Biochemist: What makes this site chemically awkward for a binder?

Structural biologist: It mixes two surfaces. Aromatic and aliphatic side chains on helices want greasy partners, while the loops beside them carry acids and asparagines that want positive charge or hydrogen bonds. A binder has to satisfy both at once.

Biochemist: The target is a DUF1524 domain-containing protein from Brachyspira, and the binder is a nanobody. Residues are numbered sequentially along each chain.

Target sequence: MEIKTFSEKKNMNVDNKEQGYKYSRLWLNEYLKTIDEWNIERIEERFNILSERFINIWKYPNIKIDNMINCEIDIFEADDPTGKKLEYIIFNGEKINITDVSKLFSYIVKYYYDLNPNFFFTDEMLNLIKITKNKNELRSEYPIEIDDIYFAENNYSSERKFYLITYIMKKIDMEDELYIKYKD

Starting nanobody, the first parent: QVQLQESGGGLVQAGGSLRLSCTYSGQIFGILKLGWFRQAPGKERETVATIGFRSGRTQYADAVKGRFTISRDNAKDTVYLEMNSLKPEDTAVYYCASYGLSGPSGFDWNWGQGTQVTVSS

Co-folded model of the target and the binder:
């Protein structure tokens, strides 16, 4: 099995690269136990995603991401997003330029799917967010391409998307880690 | 698996201070947050403090706000609980914990062995 490395594309520090590989390989071994079907390209893609995340952990160990939440709104306390555009979010202490609610929803679903797909493949979660191999089963013309096999429904109102995002964050016990900035 | 090893517990007089340490190792790539919990005799384990693994964002139980501080040193893979103005009611076994990928089934807490803190009057 051949796995491409994240650091081959980023000119990373040697120590960070070695640690990133070590931890990504440990995670990948656990991930392979949780899926019924995989191929080498799917494994390589996930290894690259995880390597980037773990190398970044070592990059930011004590950065006080001074959560300068001056104009940002805790998503759990946010007003109805209908008709509003975003400027950015703060997620897990990182500012991310996400400009609309559909992109935010896609980002959160893909982020936690990449960490553990089995979270989404329970009866509870599938009743809330439809995920399927056959995108013809979805109402959206532009479903979320969560990996090379599965698609997620994206045809929800902005208000429903915020509800689903907060549901995910609360169920995973991470509800203090997402803030949004509406575009003025 | 994430391995957790606590140290720094002991006997202290009321009003005193202690600093607990916890090293974490193993499969740390999936940690989303770290925390300290405690269990007094005959009581259920309760949250004391948590810290976001990337964000550094902290949460505290009401009973310890202003007295306890959770912090992390990533160079040493260590999380700390600094306990000041200790009271007899803080007497408990204190557990280091990690939250994140806990095997293939989901997101869950993983626990250390615990360290005893006893606050005498």
């Amino acid at each position: 099995m051949e796995i491409k490395t994240f650091s081959e594309k980023k000119n990373m520090n040697v120590d960070n690269k070695e640690q990133g590989y070590k931890y990504s390989r440990l995670w990948l071994n656990e991930y392979l136990k949780t899926i019924d079907e995989w191929n080498i390209e799917r494994i390589e893609e996930r290894f690259n995603i995880l390597s980037e995340r773990f190398i970044n952990i070592w990059k930011y160990p004590n950065i006080k991401i001074d959560n300068m939440i001056n104009c940002e709104i805790d998503i759990f306390e946010a007003d109805d997003p209908t008709g509003k555009k975003l400027e950015y979010i703060i997620f897990n202490g990182e500012k991310i330029n996400i400009t609309d609610v559909s992109k935010l929803f896609s980002y959160i679903v893909k982020y936690y799917y990449d960490l553990n797909p089995n979270f989404f493949f329970t009866d509870e979660m599938l009743n809330l967010i439809k995920i399927t191999k056959n995108k013809n089963e979805l109402r959206s013309e532009y479903p979320i391409e969560i990996d090379d096999i599965y698609f997620a429904e994206n045809n929800y109102s902005s208000e429903r998307k915020f509800y689903l995002i907060t549901y995910i964050m609360k169920k995973i016990d991470m509800e203090d880690e997402l803030y949004i900035k509406y575009k003025d | 698996q994430v391995q957790l090893q606590e140290s720094g517990g002991g006997l202290v007089q009321a009003g005193g201070s202690l600093r607990l340490s916890c090293t974490y190792s193993g499969q740390i790539f999936g940690i989303l947050k770290l925390g300290w919990f405690r269990q007094a005799p005959g009581k259920e384990r309760e949250t004391v403090a948590t810290i976001g693994f990337r964000s550094g964002r902290t949460q505290y139980a009401d009973a310890v706000k202003g007295r306890f501080t959770i912090s992390r040193d990533n160079a040493k893979d260590t999380v700390y609980l600094e306990m000041n103005s200790l009271k007899p009611e803080d007497t408990a076994v204190y557990y280091c914990a990690s939250y994140g990928l806990s095997g293939p089934s989901g997101f869950d807490w993983n626990w250390g062995q615990g360290t005893q803190v006893t606050v005498s009057s």

Structural biologist: One caution: everything here is computed. A structure prediction model's view of the interface, not a laboratory assay, decides whether a mutant counts as better or worse.

Biochemist: Start with I28K in CDR1. Binder I28 packs against target W58. Keep or toss, on predicted binding?

Structural biologist: Toss; predicted binding worsens by a large margin. The model finds no dependable docking for K28. Probably lysine gives up a greasy contact for a charge with no evident partner.

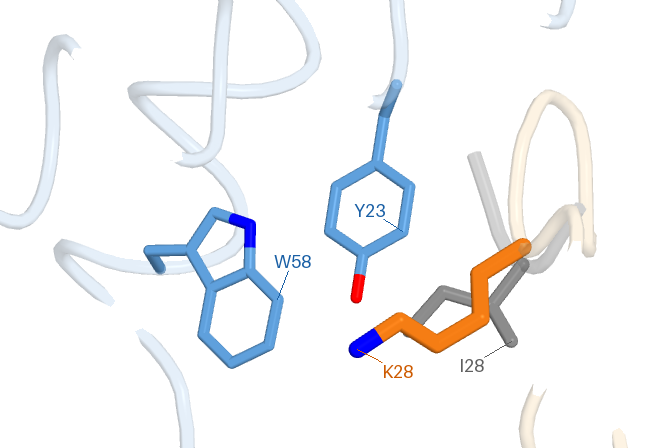
Close-up of I28K laid onto the parent's pose, with the old side chain gray, the new one orange, and target residues Y23 and W58 blue. The close-ups each come from a single predicted structure, whose polar contacts are dashed; a bond that most other predictions lack is treated as absent in the text.

Biochemist: Next, G52S in CDR2. Binder G52 only grazes target E177. Is the mutant predicted to bind more strongly?

Structural biologist: No, it appears to bind much more weakly, and the predicted placement becomes unreliable. Glycine has no side chain, so even serine's small one may be too much here.

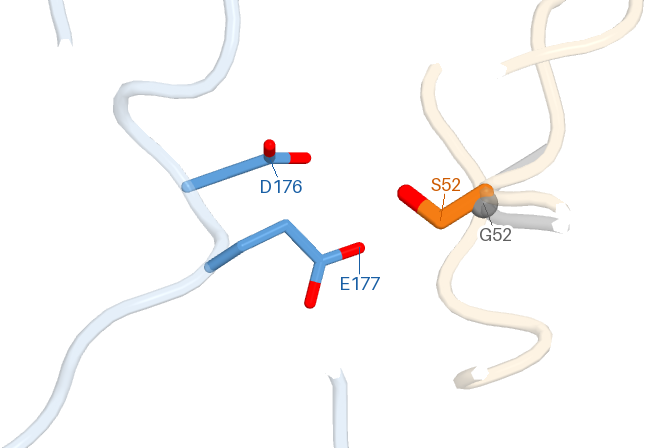
Close-up of G52S laid onto the parent's pose, with target residues D176 and E177.

Biochemist: Now three swaps together: F29Y, P104T and G106H. Binder F29 packs on target Y23 and F54, the backbone of P104 hydrogen-bonds to target N118, and G106 lightly touches target N116. Is the trio tolerated without loss of predicted affinity?

Structural biologist: No, much of the predicted affinity is lost, with no trustworthy pose to inspect. Added bulk at G106 is one plausible cause, but the three swaps can't be separated.

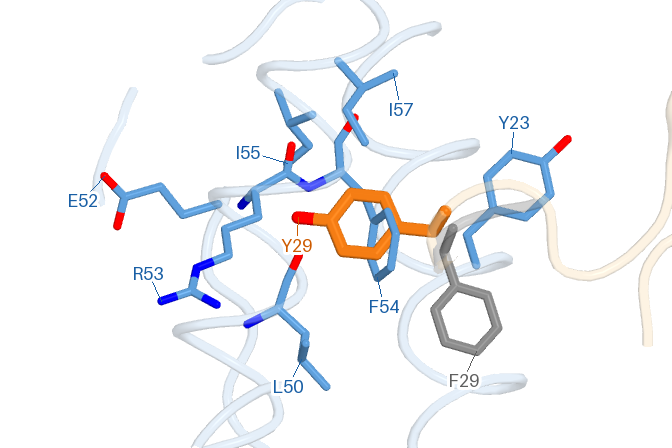
Close-up of F29Y laid onto the parent's pose, with target residues including Y23 and F54.

Biochemist: If we make G30M with Y99F, do we lose predicted affinity? Binder G30, in CDR1, sits lightly against target F54. Binder Y99, in CDR3, packs on target I172 and D173, and its side chain hydrogen-bonds to the backbone of I172.

Structural biologist: Yes, predicted affinity falls steeply, and the model can't place the mutant with confidence. Phenylalanine lacks the hydroxyl for that hydrogen bond, while methionine adds bulk at a glycine. Either could contribute.

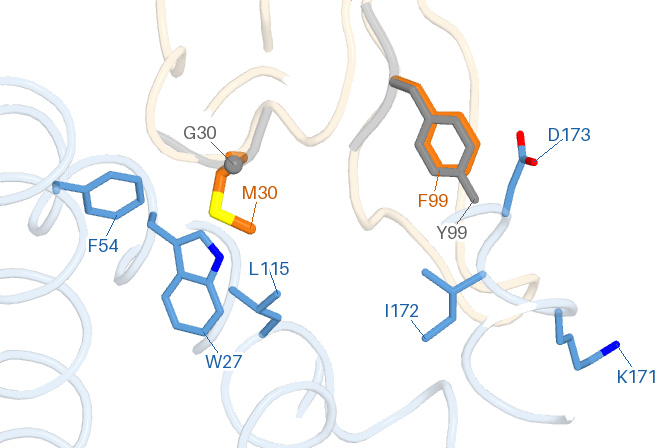
Close-up of G30M and Y99F laid onto the parent's pose, with target residues including F54, I172 and D173.

Biochemist: Could I28M, F29W and S55N together boost predicted binding? I28 and F29 have the contacts we described. Binder S55, in CDR2, packs on target N92 and hydrogen-bonds to target E177.

Structural biologist: No, they likely reduce it, and by a lot; the predicted complex loses its definition. All three side chains grow, so crowding is a reasonable guess, though no single swap can be blamed.

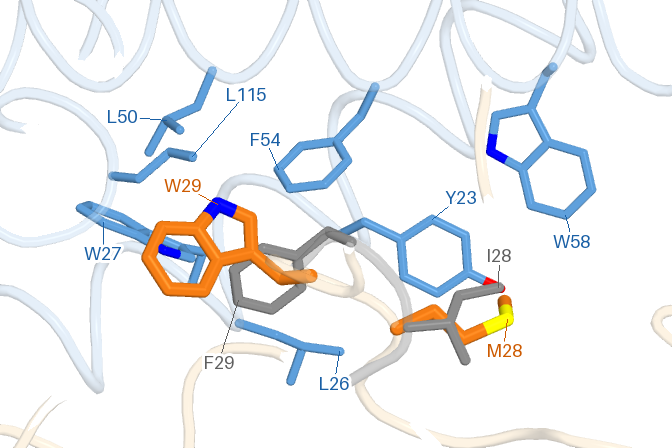
Close-up of I28M and F29W laid onto the parent's pose, with target residues including Y23, F54 and W58.

Biochemist: Would R57T with P104L damage the predicted interface? Binder R57, in CDR2, forms a salt bridge with target E177, hydrogen-bonds through its side chain to the backbone of target D176, and packs on target Y179. P104 still offers its backbone to target N118.

Structural biologist: Yes, predicted binding likely suffers badly, with no credible pose left. Threonine is short and uncharged, so it can't replace arginine's salt bridge. P104L may add to the harm.

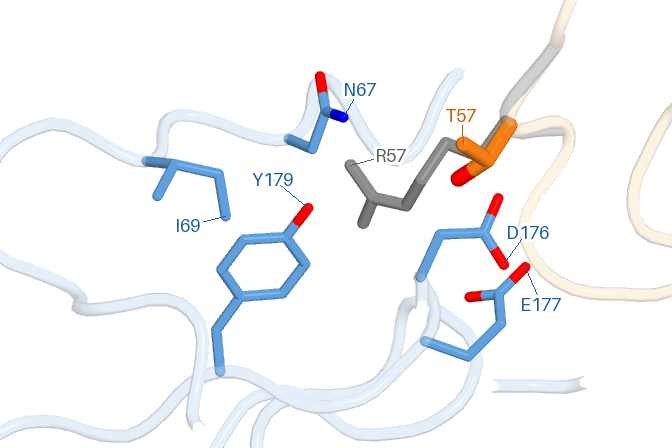
Close-up of R57T laid onto the parent's pose, with target residues including D176, E177 and Y179.

Biochemist: Take I28T, R54G and L101A together. I28 packs on target W58, binder R54 in CDR2 forms a salt bridge with target E94, and binder L101 in CDR3 packs on target W27 and N116. Keep or toss, on predicted binding?

Structural biologist: Keep; predicted binding improves by a large margin, and this mutant becomes the parent. The nanobody shifts on the target. T28 makes no lasting contact, G54 only brushes target N92, and A101 lies lightly against target L115 and N116. Elsewhere, L32 gains packing on target L115, and S55 pairs backbone to backbone with target N92. Q27 and F29 let go of target L26, Y23 and F54. Perhaps smaller side chains allow the new fit, but the credit is shared.

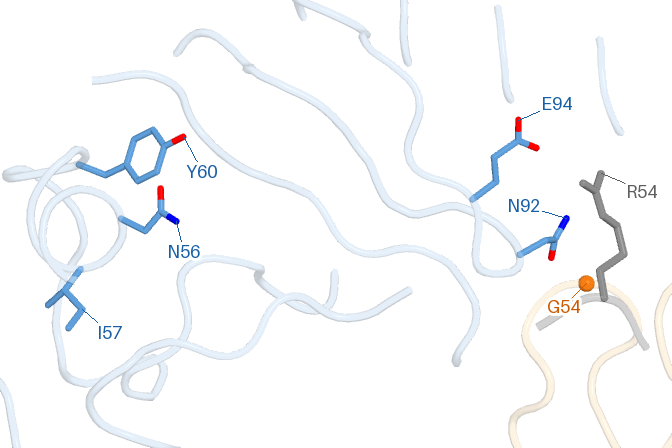
Close-up of R54G, with target residues including N92 and E94.

Biochemist: On that parent, try F29M with Y99F. F29 now barely meets target L115, while Y99 still packs on target I172 and hydrogen-bonds to its backbone. Is the mutant predicted to bind more strongly?

Structural biologist: No, it appears comparable, so the parent stays. M29 makes no lasting contact. F99 loses the hydrogen bond but packs on target I172 and M174, and that greasy packing may compensate.

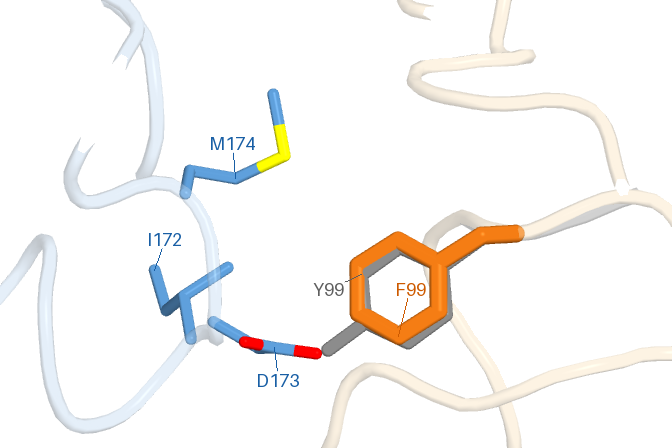
Close-up of Y99F, with target residues I172, D173 and M174.

Biochemist: Is A101L with S105L tolerated without loss of predicted affinity? A101 rests lightly near target L115 and N116, and binder S105, in CDR3, packs on target N118.

Structural biologist: No, predicted affinity drops sharply and the docking becomes uncertain. Two bulky, greasy side chains probably suit this asparagine-lined stretch poorly, though their effects are not separated.

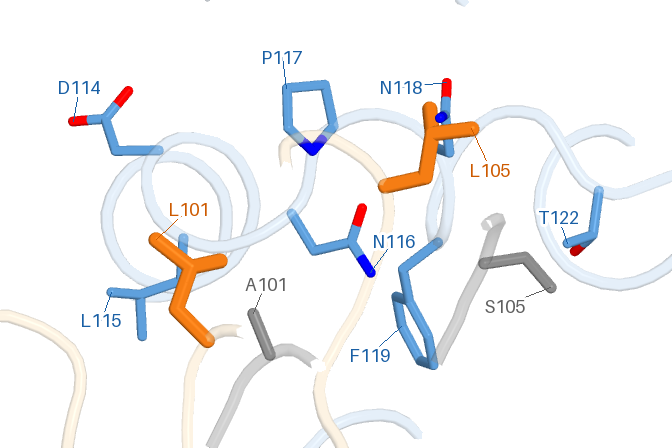
Close-up of A101L and S105L laid onto the parent's pose, with target residues including L115, N116 and N118.

Biochemist: If we make L32E, A101L and S105E, do we lose predicted affinity? Binder L32, in CDR1, packs on target L115 and M174; the other two positions are as before.

Structural biologist: Yes, it falls far, again without a reliable pose. A glutamate at 32 would put negative charge among greasy residues and near target D173, a likely but unisolated problem.

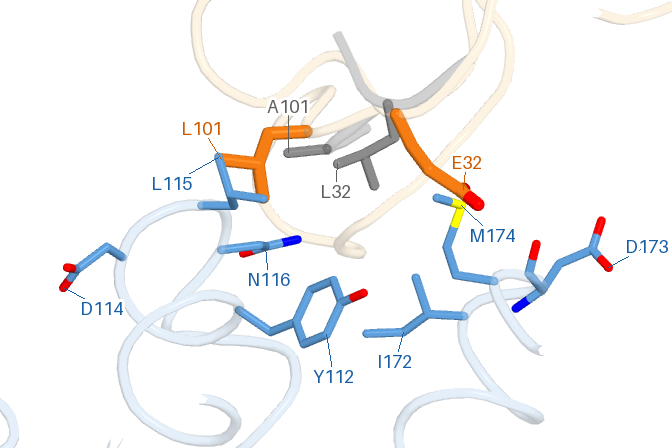
Close-up of L32E and A101L laid onto the parent's pose, with target residues including L115, D173 and M174.

Biochemist: Then keep position 32 greasy: L32F alone, replacing the same packing on target L115 and M174. Could it boost predicted binding?

Structural biologist: No, it likely reduces binding, and strongly. Yet F32 packs on more of the target: Y111, Y112, L115, I172 and M174. F29 gains L115, and Y99 gains D173, while F107 loses its packing on L115. The contacts alone don't explain so large a drop.

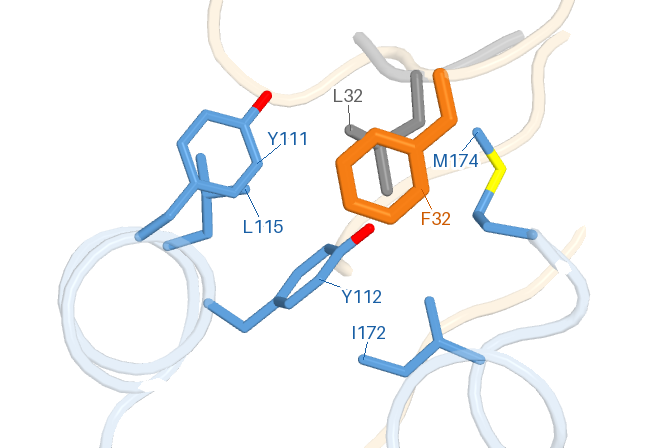
Close-up of L32F, with target residues Y111, Y112, L115, I172 and M174.

Biochemist: Would G30Y with S55Q damage the predicted interface? G30 lightly touches target L115. S55 pairs backbone to backbone with target N92 and hydrogen-bonds to target E177.

Structural biologist: Yes, predicted binding likely suffers greatly, and the pose can't be trusted. Both side chains are much larger, so poor fit is plausible at either position.

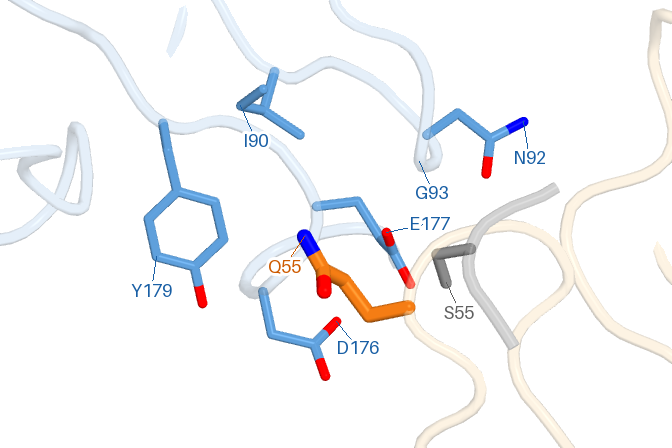
Close-up of S55Q, with target residues including N92, D176 and E177.

Biochemist: S55V with S102T, then. S55 has those same contacts, and binder S102, in CDR3, just reaches target N116. Keep or toss, on predicted binding?

Structural biologist: Toss; predicted binding worsens markedly, with no firm docking. Valine can't supply a side-chain hydrogen bond to target E177, which may matter, but S102T changes too.

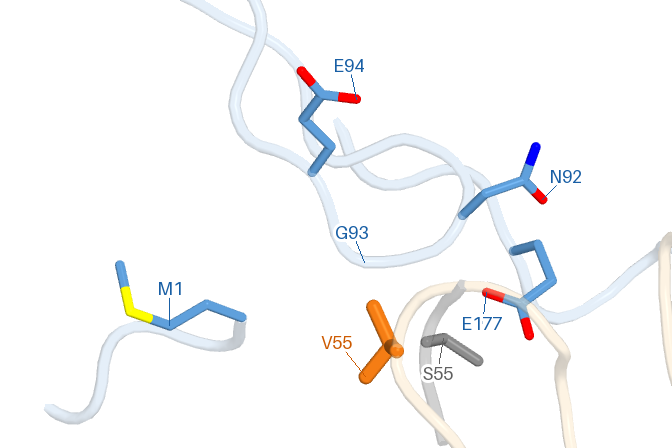
Close-up of S55V laid onto the parent's pose, with target residues including N92 and E177.

Biochemist: What about the smaller S55A, paired with Y99F? S55 holds target N92 and E177, and Y99 holds I172. Is this mutant predicted to bind more strongly?

Structural biologist: No, it appears to bind far more weakly, and its placement is unconvincing. Alanine also lacks a hydroxyl for target E177. Y99F was neutral alongside F29M, which casts some suspicion on S55A without proving it.

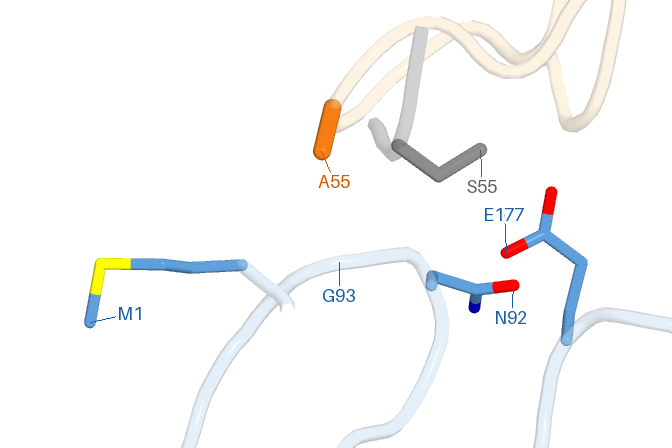
Close-up of S55A laid onto the parent's pose, with target residues including N92 and E177.

Biochemist: Is S102R with G103K tolerated without loss of predicted affinity? Both S102 and G103 only skim target N116.

Structural biologist: Yes, and predicted affinity even improves, so this pair joins the parent. The pose shifts. R102 hydrogen-bonds to target N116 through its backbone, not its new side chain, and K103 has no lasting contact. The benefit may come from the shift, and the two swaps can't be ranked.

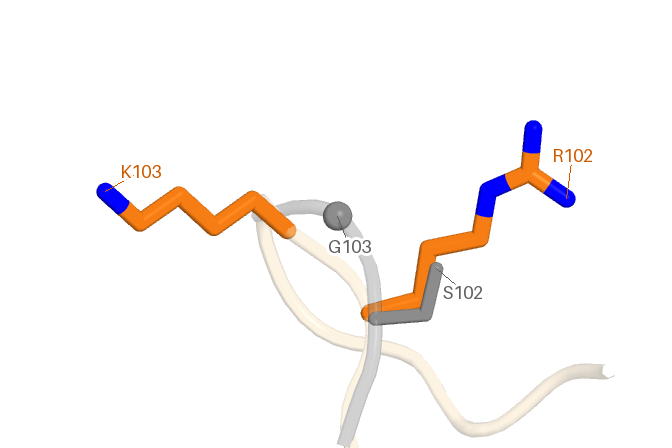
Close-up of S102R and G103K, with no target residue close enough to be drawn.

Biochemist: If we make F29S on this parent, do we lose predicted affinity? F29 has no lasting target contact now.

Structural biologist: No, we are predicted to gain it, and S29 is carried forward. The pose shifts again, yet S29 touches nothing steadily either, so direct contacts don't explain the gain. A small polar residue may simply suit an exposed spot better than an aromatic one.

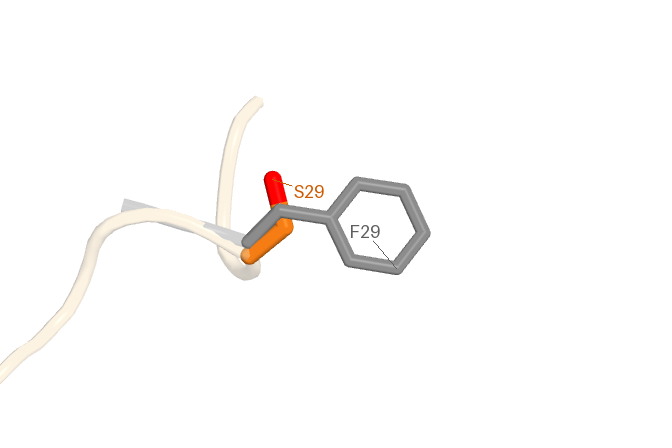
Close-up of F29S, with no target residue close enough to be drawn.

Biochemist: So which design is best overall?

Structural biologist: This one, predicted to be far better than the start. It carries I28T, F29S, R54G, L101A, S102R and G103K.

Final nanobody: QVQLQESGGGLVQAGGSLRLSCTYSGQTSGILKLGWFRQAPGKERETVATIGFGSGRTQYADAVKGRFTISRDNAKDTVYLEMNSLKPEDTAVYYCASYGARKPSGFDWNWGQGTQVTVSS

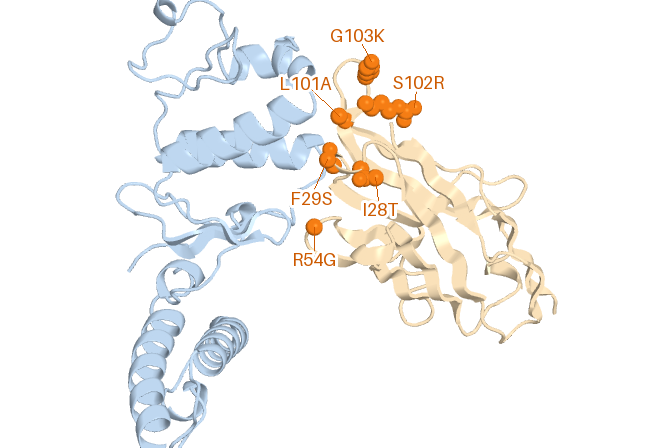
The whole final complex, with the target pale blue, the binder pale orange, and the side chains that differ from the start as orange spheres.

Biochemist: What does this target want from a binder?

Structural biologist: The predictions favor a greasy core with polar anchors around it. In the final model, binder L32 packs on target Y111, L115 and M174, and F107 packs on L115, N116, F119 and I172. Leucine is the safest choice at 32: phenylalanine alone fares far worse, and glutamate fails in company. Y99 packs on I172, but its hydroxyl looks dispensable in one pairing and remains unsettled in others.

Biochemist: And the polar side?

Structural biologist: Positive charge suits the acidic loops. K33 forms a salt bridge with target D173, and R57 hydrogen-bonds to the backbone of D176, which Q59 also bonds. K33, Q59 and F107 are untested, so their importance is inferred from contacts. S55 reaches N92 and E177; asparagine, glutamine, valine and alanine all accompany large predicted losses there, though never alone.

Biochemist: What should a designer avoid?

Structural biologist: Avoid adding a side chain at G52, where serine alone is costly, and be wary of bulk at G30. Keep 101 small, since leucine is on the losing side each time, always with other swaps. Leave P104 and S105 alone unless tested singly; their backbone and packing contacts meet target N118. At 28, avoid lysine; threonine is accepted within a winning trio. At 29, the predictions favor serine over a large aromatic. Above all, more contact doesn't guarantee a better prediction, as L32F shows.